Binding a UPF0033 domain-containing protein with a nanobody

The starting design is a nanobody that sits mainly against a helix of its target, a UPF0033 domain-containing protein from Gammaproteobacteria. All structures here are computed, and each binding change reflects a model's assessment of the interface rather than a measurement.

Target: MVDDWHLEIDVVGLRCPLPVLKLKKRIEPLQPGSMVRLFTNDPTTLKDVPAYCEIAGHSLLSLQSSDPPYEFLIRTAGKT

Starting design: QVQLQESGGGLEQPGGSLRLSCATSGVIDSLSGVGWYRQAPGKQRELVATFFYSGSRLYADFVEGRFTISRDNAKNTVYLQMNGLRPEDTAVYYCHALSFSAERLTFSDYWGQGTQVTVSS

Computed backbone of the complex, before any changes:
């Protein structure tokens, strides 16, 4: 159990493009440096989520991609 | 390994339209996104729009609904439809492709040669 600025987003069961769209919607209003843990099952997220993070400026800190559910740990950037 | 061929730039009047094309070839199954950046003289290269592998799209704020990115999968081509052109849109537009290595948590960037868009002032 963590307090402060921890957000978990569970999109297991959703298929493209819904996981990235939901991530984008949930992450946009967060303060810079917020920590987000994302769970997915759609293998397209292994391409989309890292690309979204890189283009939008968020840091992908870790990725568990061996077996579903896949787990992404993301640190948000502020709006620039 | 990934080749990008841009086309569609040119000279236009304010309020006009252009459509840019970026054909991708080579080892393209690894691509996580294809899109456009622009660079005006004396400025840093900046994002315009990206089309992600799954079909999600991202636009820079300055686009303000004027540009639309789309993809034709049969042709492996990404398009940027540019409407409502303004003099400040004058820049070289570069196609950009991004691939991701999950093993290393690293990205590889691929860039086209650029196509000039000029909007008269």
């Amino acid at each position: 159990m963590v307090d402060d600025w921890h957000l978990e987003i569970d999109v297991v069961g959703l298929r493209c493009p819904l996981p990235v769209l939901k991530l984008k919607k949930r992450i946009e209003p967060l303060q810079p440096g917020s920590m987000v843990r994302l769970f997915t099952n759609d293998p397209t997220t292994l391409k989309d989520v890292p690309a979204y993070c890189e283009i939008a400026g968020h840091s992908l800190l870790s990725l568990q991609s061996s077996d579903p559910p896949y787990e992404f740990l993301i640190r948000t950037a502020g709006k620039t | 390994q990934v080749q990008l061929q841009e086309s569609g730039g040119g000279l236009e009047q304010p309020g006009g339209s252009l459509r840019l094309s970026c054909a991708t070839s080579g080892v393209i199954d690894s691509l996580s996104g294809v899109g456009w950046y622009r660079q005006a003289p004396g400025k840093q290269r900046e994002l315009v729009a990206t089309f992600f592998y799954s079909g999600s799209r991202l636009y820079a704020d300055f686009v303000e609904g004027r540009f639309t990115i789309s993809r034709d999968n049969a042709k492996n081509t990404v398009y940027l439809q540019m409407n409502g052109l303004r003099p400040e849109d004058t820049a070289v537009y570069y196609c950009h492709a991004l691939s991701f290595s999950a093993e290393r948590l690293t990205f590889s960037d691929y860039w086209g040669q650029g196509t000039q868009v000029t909007v008269s002032s």

Numbering runs sequentially along each chain. The binder's CDR1 holds target K47 through D29 and S32. In CDR2, Y53 and S54 hydrogen-bond to target D48, while F52 lies against target A51, Y52 and I55. In CDR3, L98 and F107 rest on the same helix, and F100 reaches target P50, L60 and L63. Each variant modifies the best design so far, called the parent.

The S30D, L58M, L98I variant looks like a better binder than the starting design in the model. D30 turns a glancing contact with target K47 into a salt bridge. The flexible M58 extends beyond target I55 to K24 and Y52, while I98 keeps leucine's partners. Either gain could help, and all three changes carry forward.

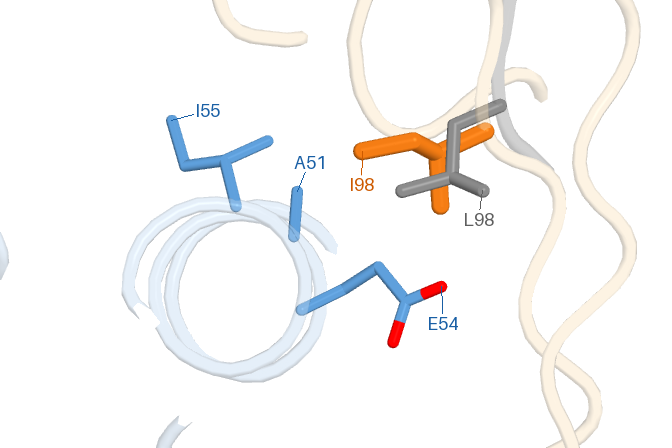
L98I beside target A51, E54 and I55, with the old side chain gray, the new one orange and target residues blue. In every panel, a dashed line is a polar contact in that particular model; the description keeps to bonds found in a majority of the models.

Introducing S32E, I98L and F107Y sharply decreases predicted affinity. The model finds no reliable placement, so the new contacts are unknown. The small S32 hydrogen-bonds to the backbone of target K47, a role that glutamate may be unable to fill. The parent stays.

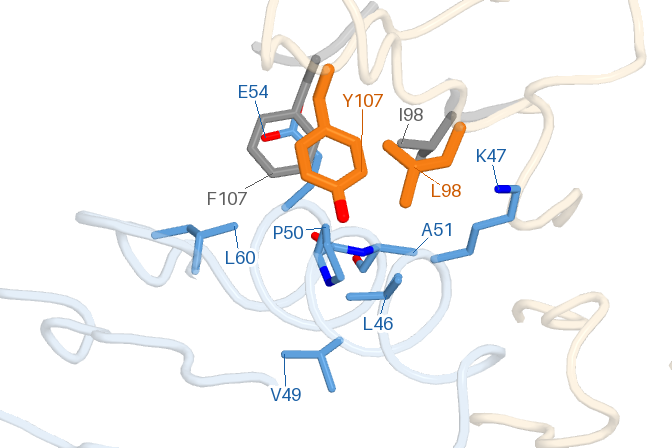
F107Y and I98L overlaid on the parent's pose, near target P50, A51 and E54.

The takeaway for S54N, F100V and F107S is that predicted binding deteriorates greatly. The nanobody moves: N54 meets target L63 and Q64 instead of D48, while V100 and S107 lie against target L61. Losing two aromatic rings and the serine's hydrogen bond may undo the original fit.

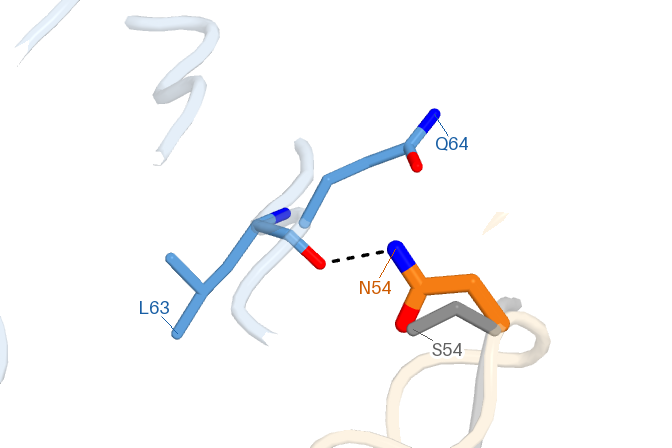
S54N near target L63 and Q64, with the old binder overlaid on the new pose.

The F52Y, Y53H variant is modelled as a far worse binder than the parent, with no dependable pose. In the parent, F52 nestles among target D48, A51, Y52 and I55, where an added hydroxyl may fit poorly, although the paired changes leave the cause open.

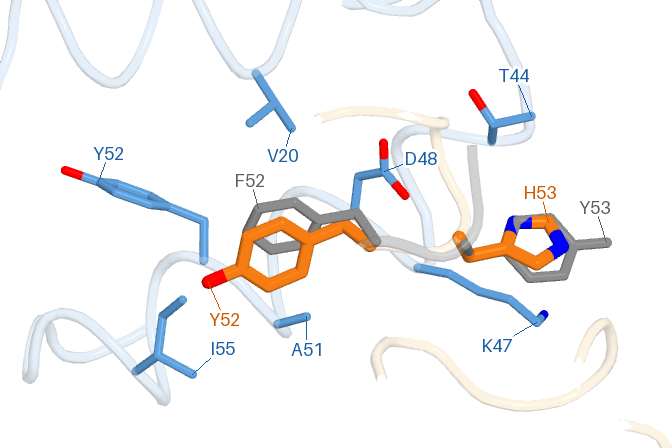
F52Y and Y53H overlaid on the parent's pose, near target K47, D48, Y52 and I55.

Introducing T50D and F107L greatly lowers expected affinity and leaves the pose uncertain. Binder T50 normally touches target I55, so aspartate would put a charge against a hydrocarbon side chain. Leucine also replaces the ring lying on target P50 and E54.

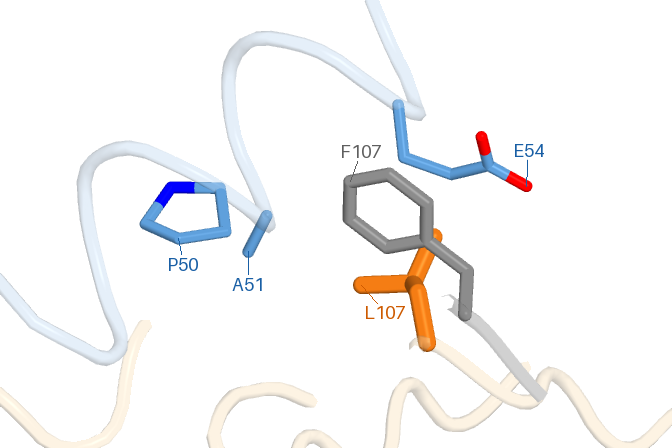
F107L overlaid on the parent's pose, beside target P50, A51 and E54.

For F107V and D109K, predicted binding improves. In the parent, CDR3's D109 sits near the like charge of target E54; lysine forms a salt bridge there instead. V107 keeps touching E54 but gives up target P50. Relief of repulsion is a plausible explanation, and both changes enter the parent.

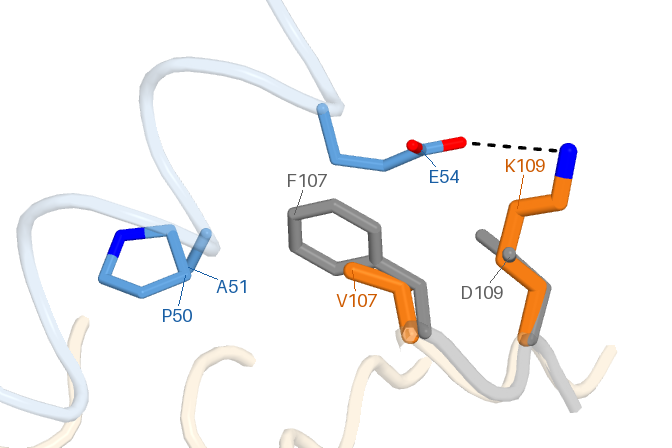
F107V and D109K beside target P50, A51 and E54.

The F52L, A102V, L105H variant looks like a worse binder in the model. L52 no longer reaches target Y52 or I55, and binder S32 loses its hydrogen bond to target K47. V102 gains target L46 and H105 shifts from target L60 to L63, apparently without compensating.

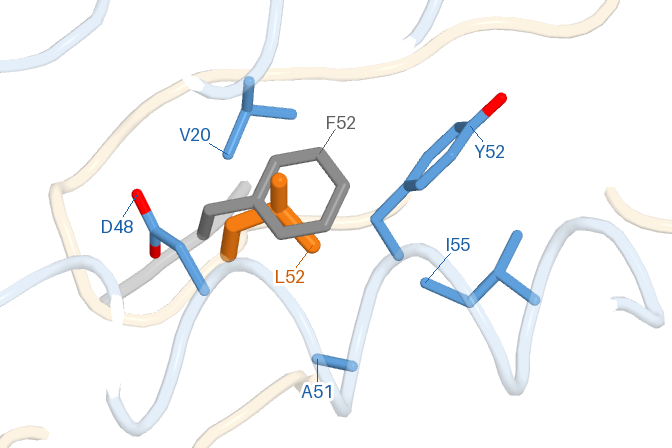
F52L among target D48, A51, Y52 and I55.

Introducing F52H and Y53D causes a large drop in computed affinity, and no convincing pose emerges. Histidine would bring polarity to the largely hydrophobic site of binder F52, while aspartate would place a negative charge near target D48.

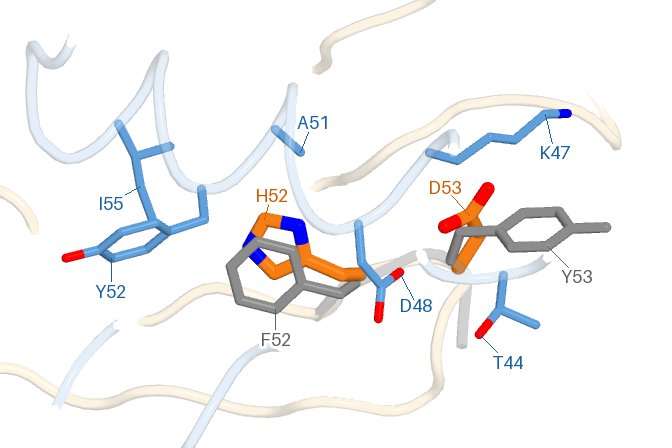
F52H and Y53D overlaid on the parent's pose, near target D48, A51 and Y52.

With R57W and I98R, the prediction is that binding deteriorates sharply. Binder R57 only grazes target L21, and tryptophan finds no lasting partner. R98 lies against target A51, E54 and I55 without forming a salt bridge, so its charge may be poorly accommodated. Binder S32 again loses its hydrogen bond.

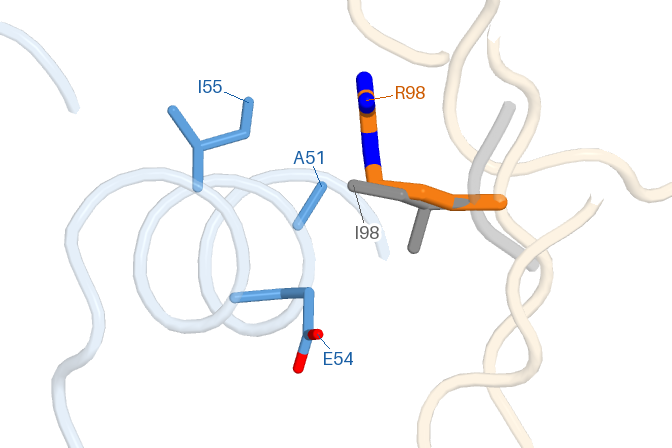
I98R beside target A51, E54 and I55.

The F100L, L105D, K109D variant is expected to bind far worse than the parent, and the model cannot place it reliably. The changes shrink the side chain on target P50 and L63, charge the one on target L60, and restore an acid beside target E54. Any could contribute.

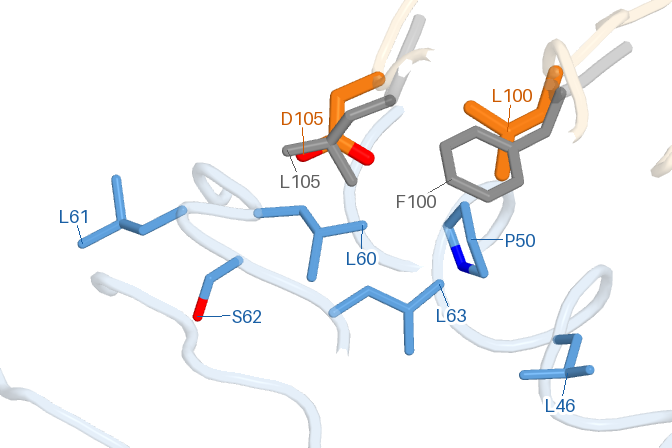
F100L and L105D overlaid on the parent's pose, near target P50, L60 and L63.

Introducing L105F and K109F decreases predicted affinity. F105 spreads from target L60 along the strand to L63, but F109 touches target E54 without lysine's salt bridge. Broader packing may not repay the loss of a polar partner for that glutamate.

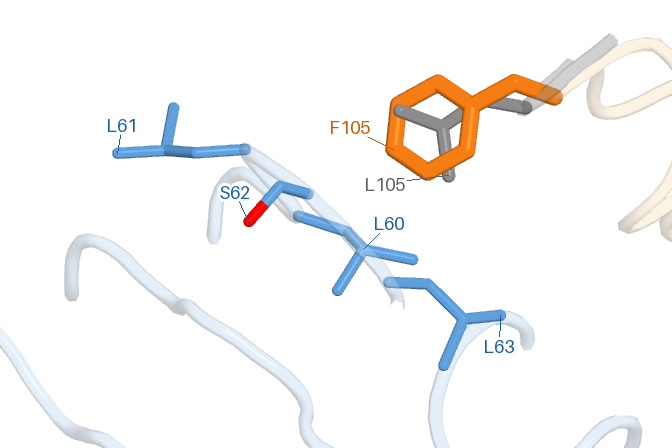
L105F along target L60, L61, S62 and L63.

The lesson of S32E, S54L and F100V is that modelled binding falls steeply, with no trustworthy pose. Leucine cannot supply the side-chain hydrogen bond from binder S54 to target D48. S32E and F100V each appear in an earlier large loss, but never alone, so blame cannot be assigned.

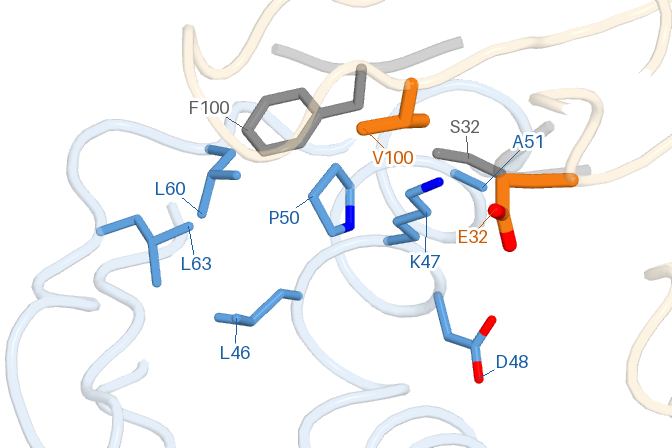
F100V and S32E near target K47, P50, L60 and L63.

The Y53H, K109N variant looks like a better binder than the parent in the prediction. H53 preserves tyrosine's packing on target T44 and K47 and its backbone hydrogen bond to D48. N109 hydrogen-bonds to target E54, so a positive charge is not required there. Binder M58 and I98 regain target I55, though the contacts do not clearly explain the gain. Both changes carry forward, and the tolerance of H53 suggests that F52Y drove that earlier pair's loss.

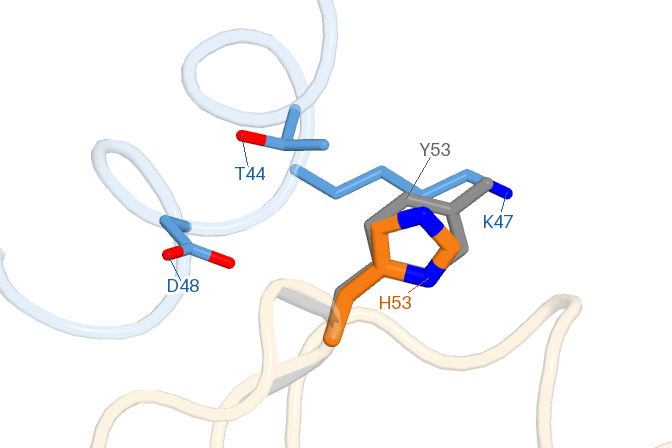
Y53H beside target T44, K47 and D48.

Introducing S56E and L105S lowers computed affinity. In CDR2, E56 trades target P17 for P19 and L21, nonpolar neighbors for a carboxylate. S105 gives up leucine's packing along target L60, L61 and S62, a likely cost.

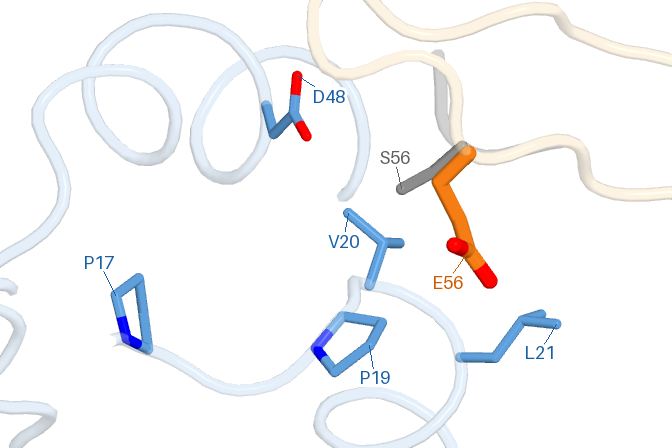
S56E near target P17, P19 and L21.

For M58D and V107R, the takeaway is a large decline in predicted binding. D58 forms a salt bridge with target K24, and R107 forms one with target E54. However, position 58 leaves target Y52 and I55, and binder T50 and I98 also lose I55. The new charge pairs seem a poor exchange for that hydrophobic cover.

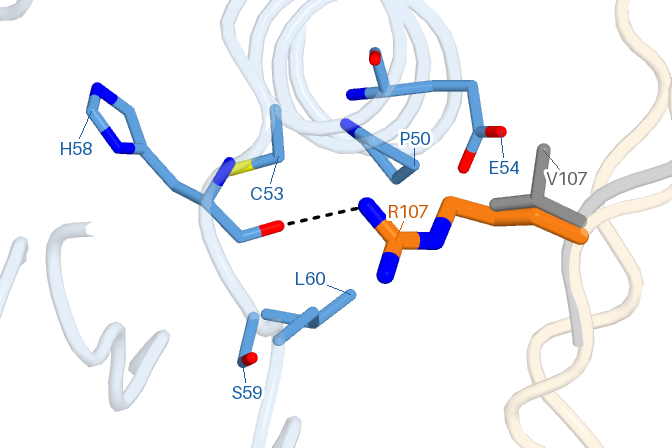
V107R near target P50, E54 and H58.

The D30S, S54D variant is predicted to be a far worse binder than the parent, with no settled pose. By now D30 only brushes target K47, and serine is the original residue there. Suspicion therefore falls on D54, which would replace a hydrogen bond to target D48 with a like charge.

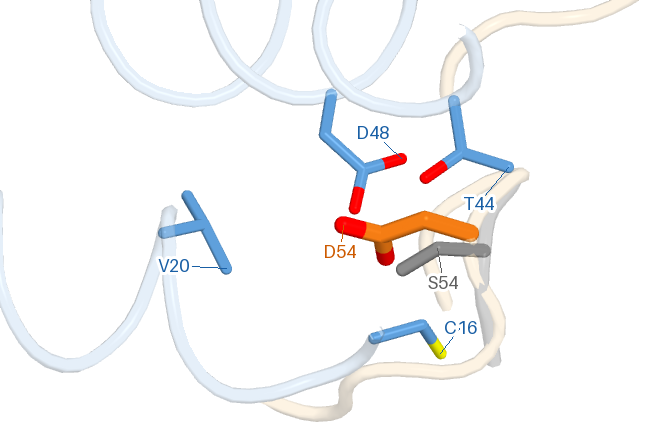
S54D overlaid on the parent's pose, near target C16, T44 and D48.

The best design overall carries S30D, Y53H, L58M, L98I, F107V and D109N. It is predicted to bind far better than the starting design, with moderate confidence in the modelled interface.

Final design: QVQLQESGGGLEQPGGSLRLSCATSGVIDDLSGVGWYRQAPGKQRELVATFFHSGSRMYADFVEGRFTISRDNAKNTVYLQMNGLRPEDTAVYYCHAISFSAERLTVSNYWGQGTQVTVSS

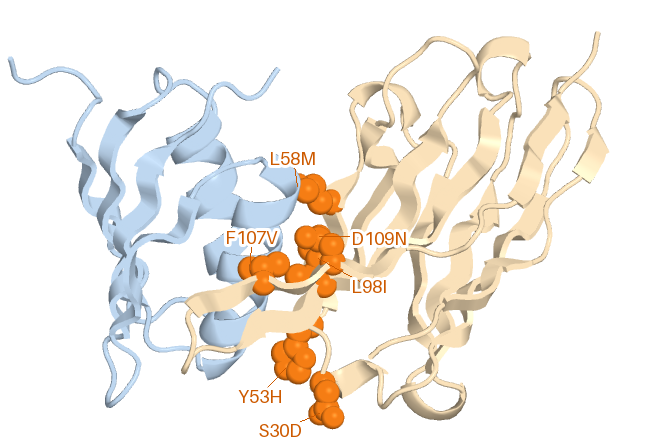
The final complex, with the target pale blue, the binder pale orange and side chains that differ from the start as orange spheres.

The predictions favor hydrophobic cover over target A51, Y52 and I55, supplied by binder F52, M58 and I98 with help from L47 and T50. They also favor nonpolar side chains on the target's L60 to L63 strand, supplied by F100 and L105. Small serines at binder 32 and 54 suit the hydrogen bonds to target K47 and D48, and either tyrosine or histidine fits at 53. Target E54 appears to prefer a hydrogen-bond donor at binder 109, such as asparagine or lysine, while valine suffices at 107.

Because changes always come in groups, these preferences remain inferences. The predictions argue against replacing binder F52 or F100, putting acids beside target D48 or E54, and introducing charges over target I55, even when a salt bridge forms as a result.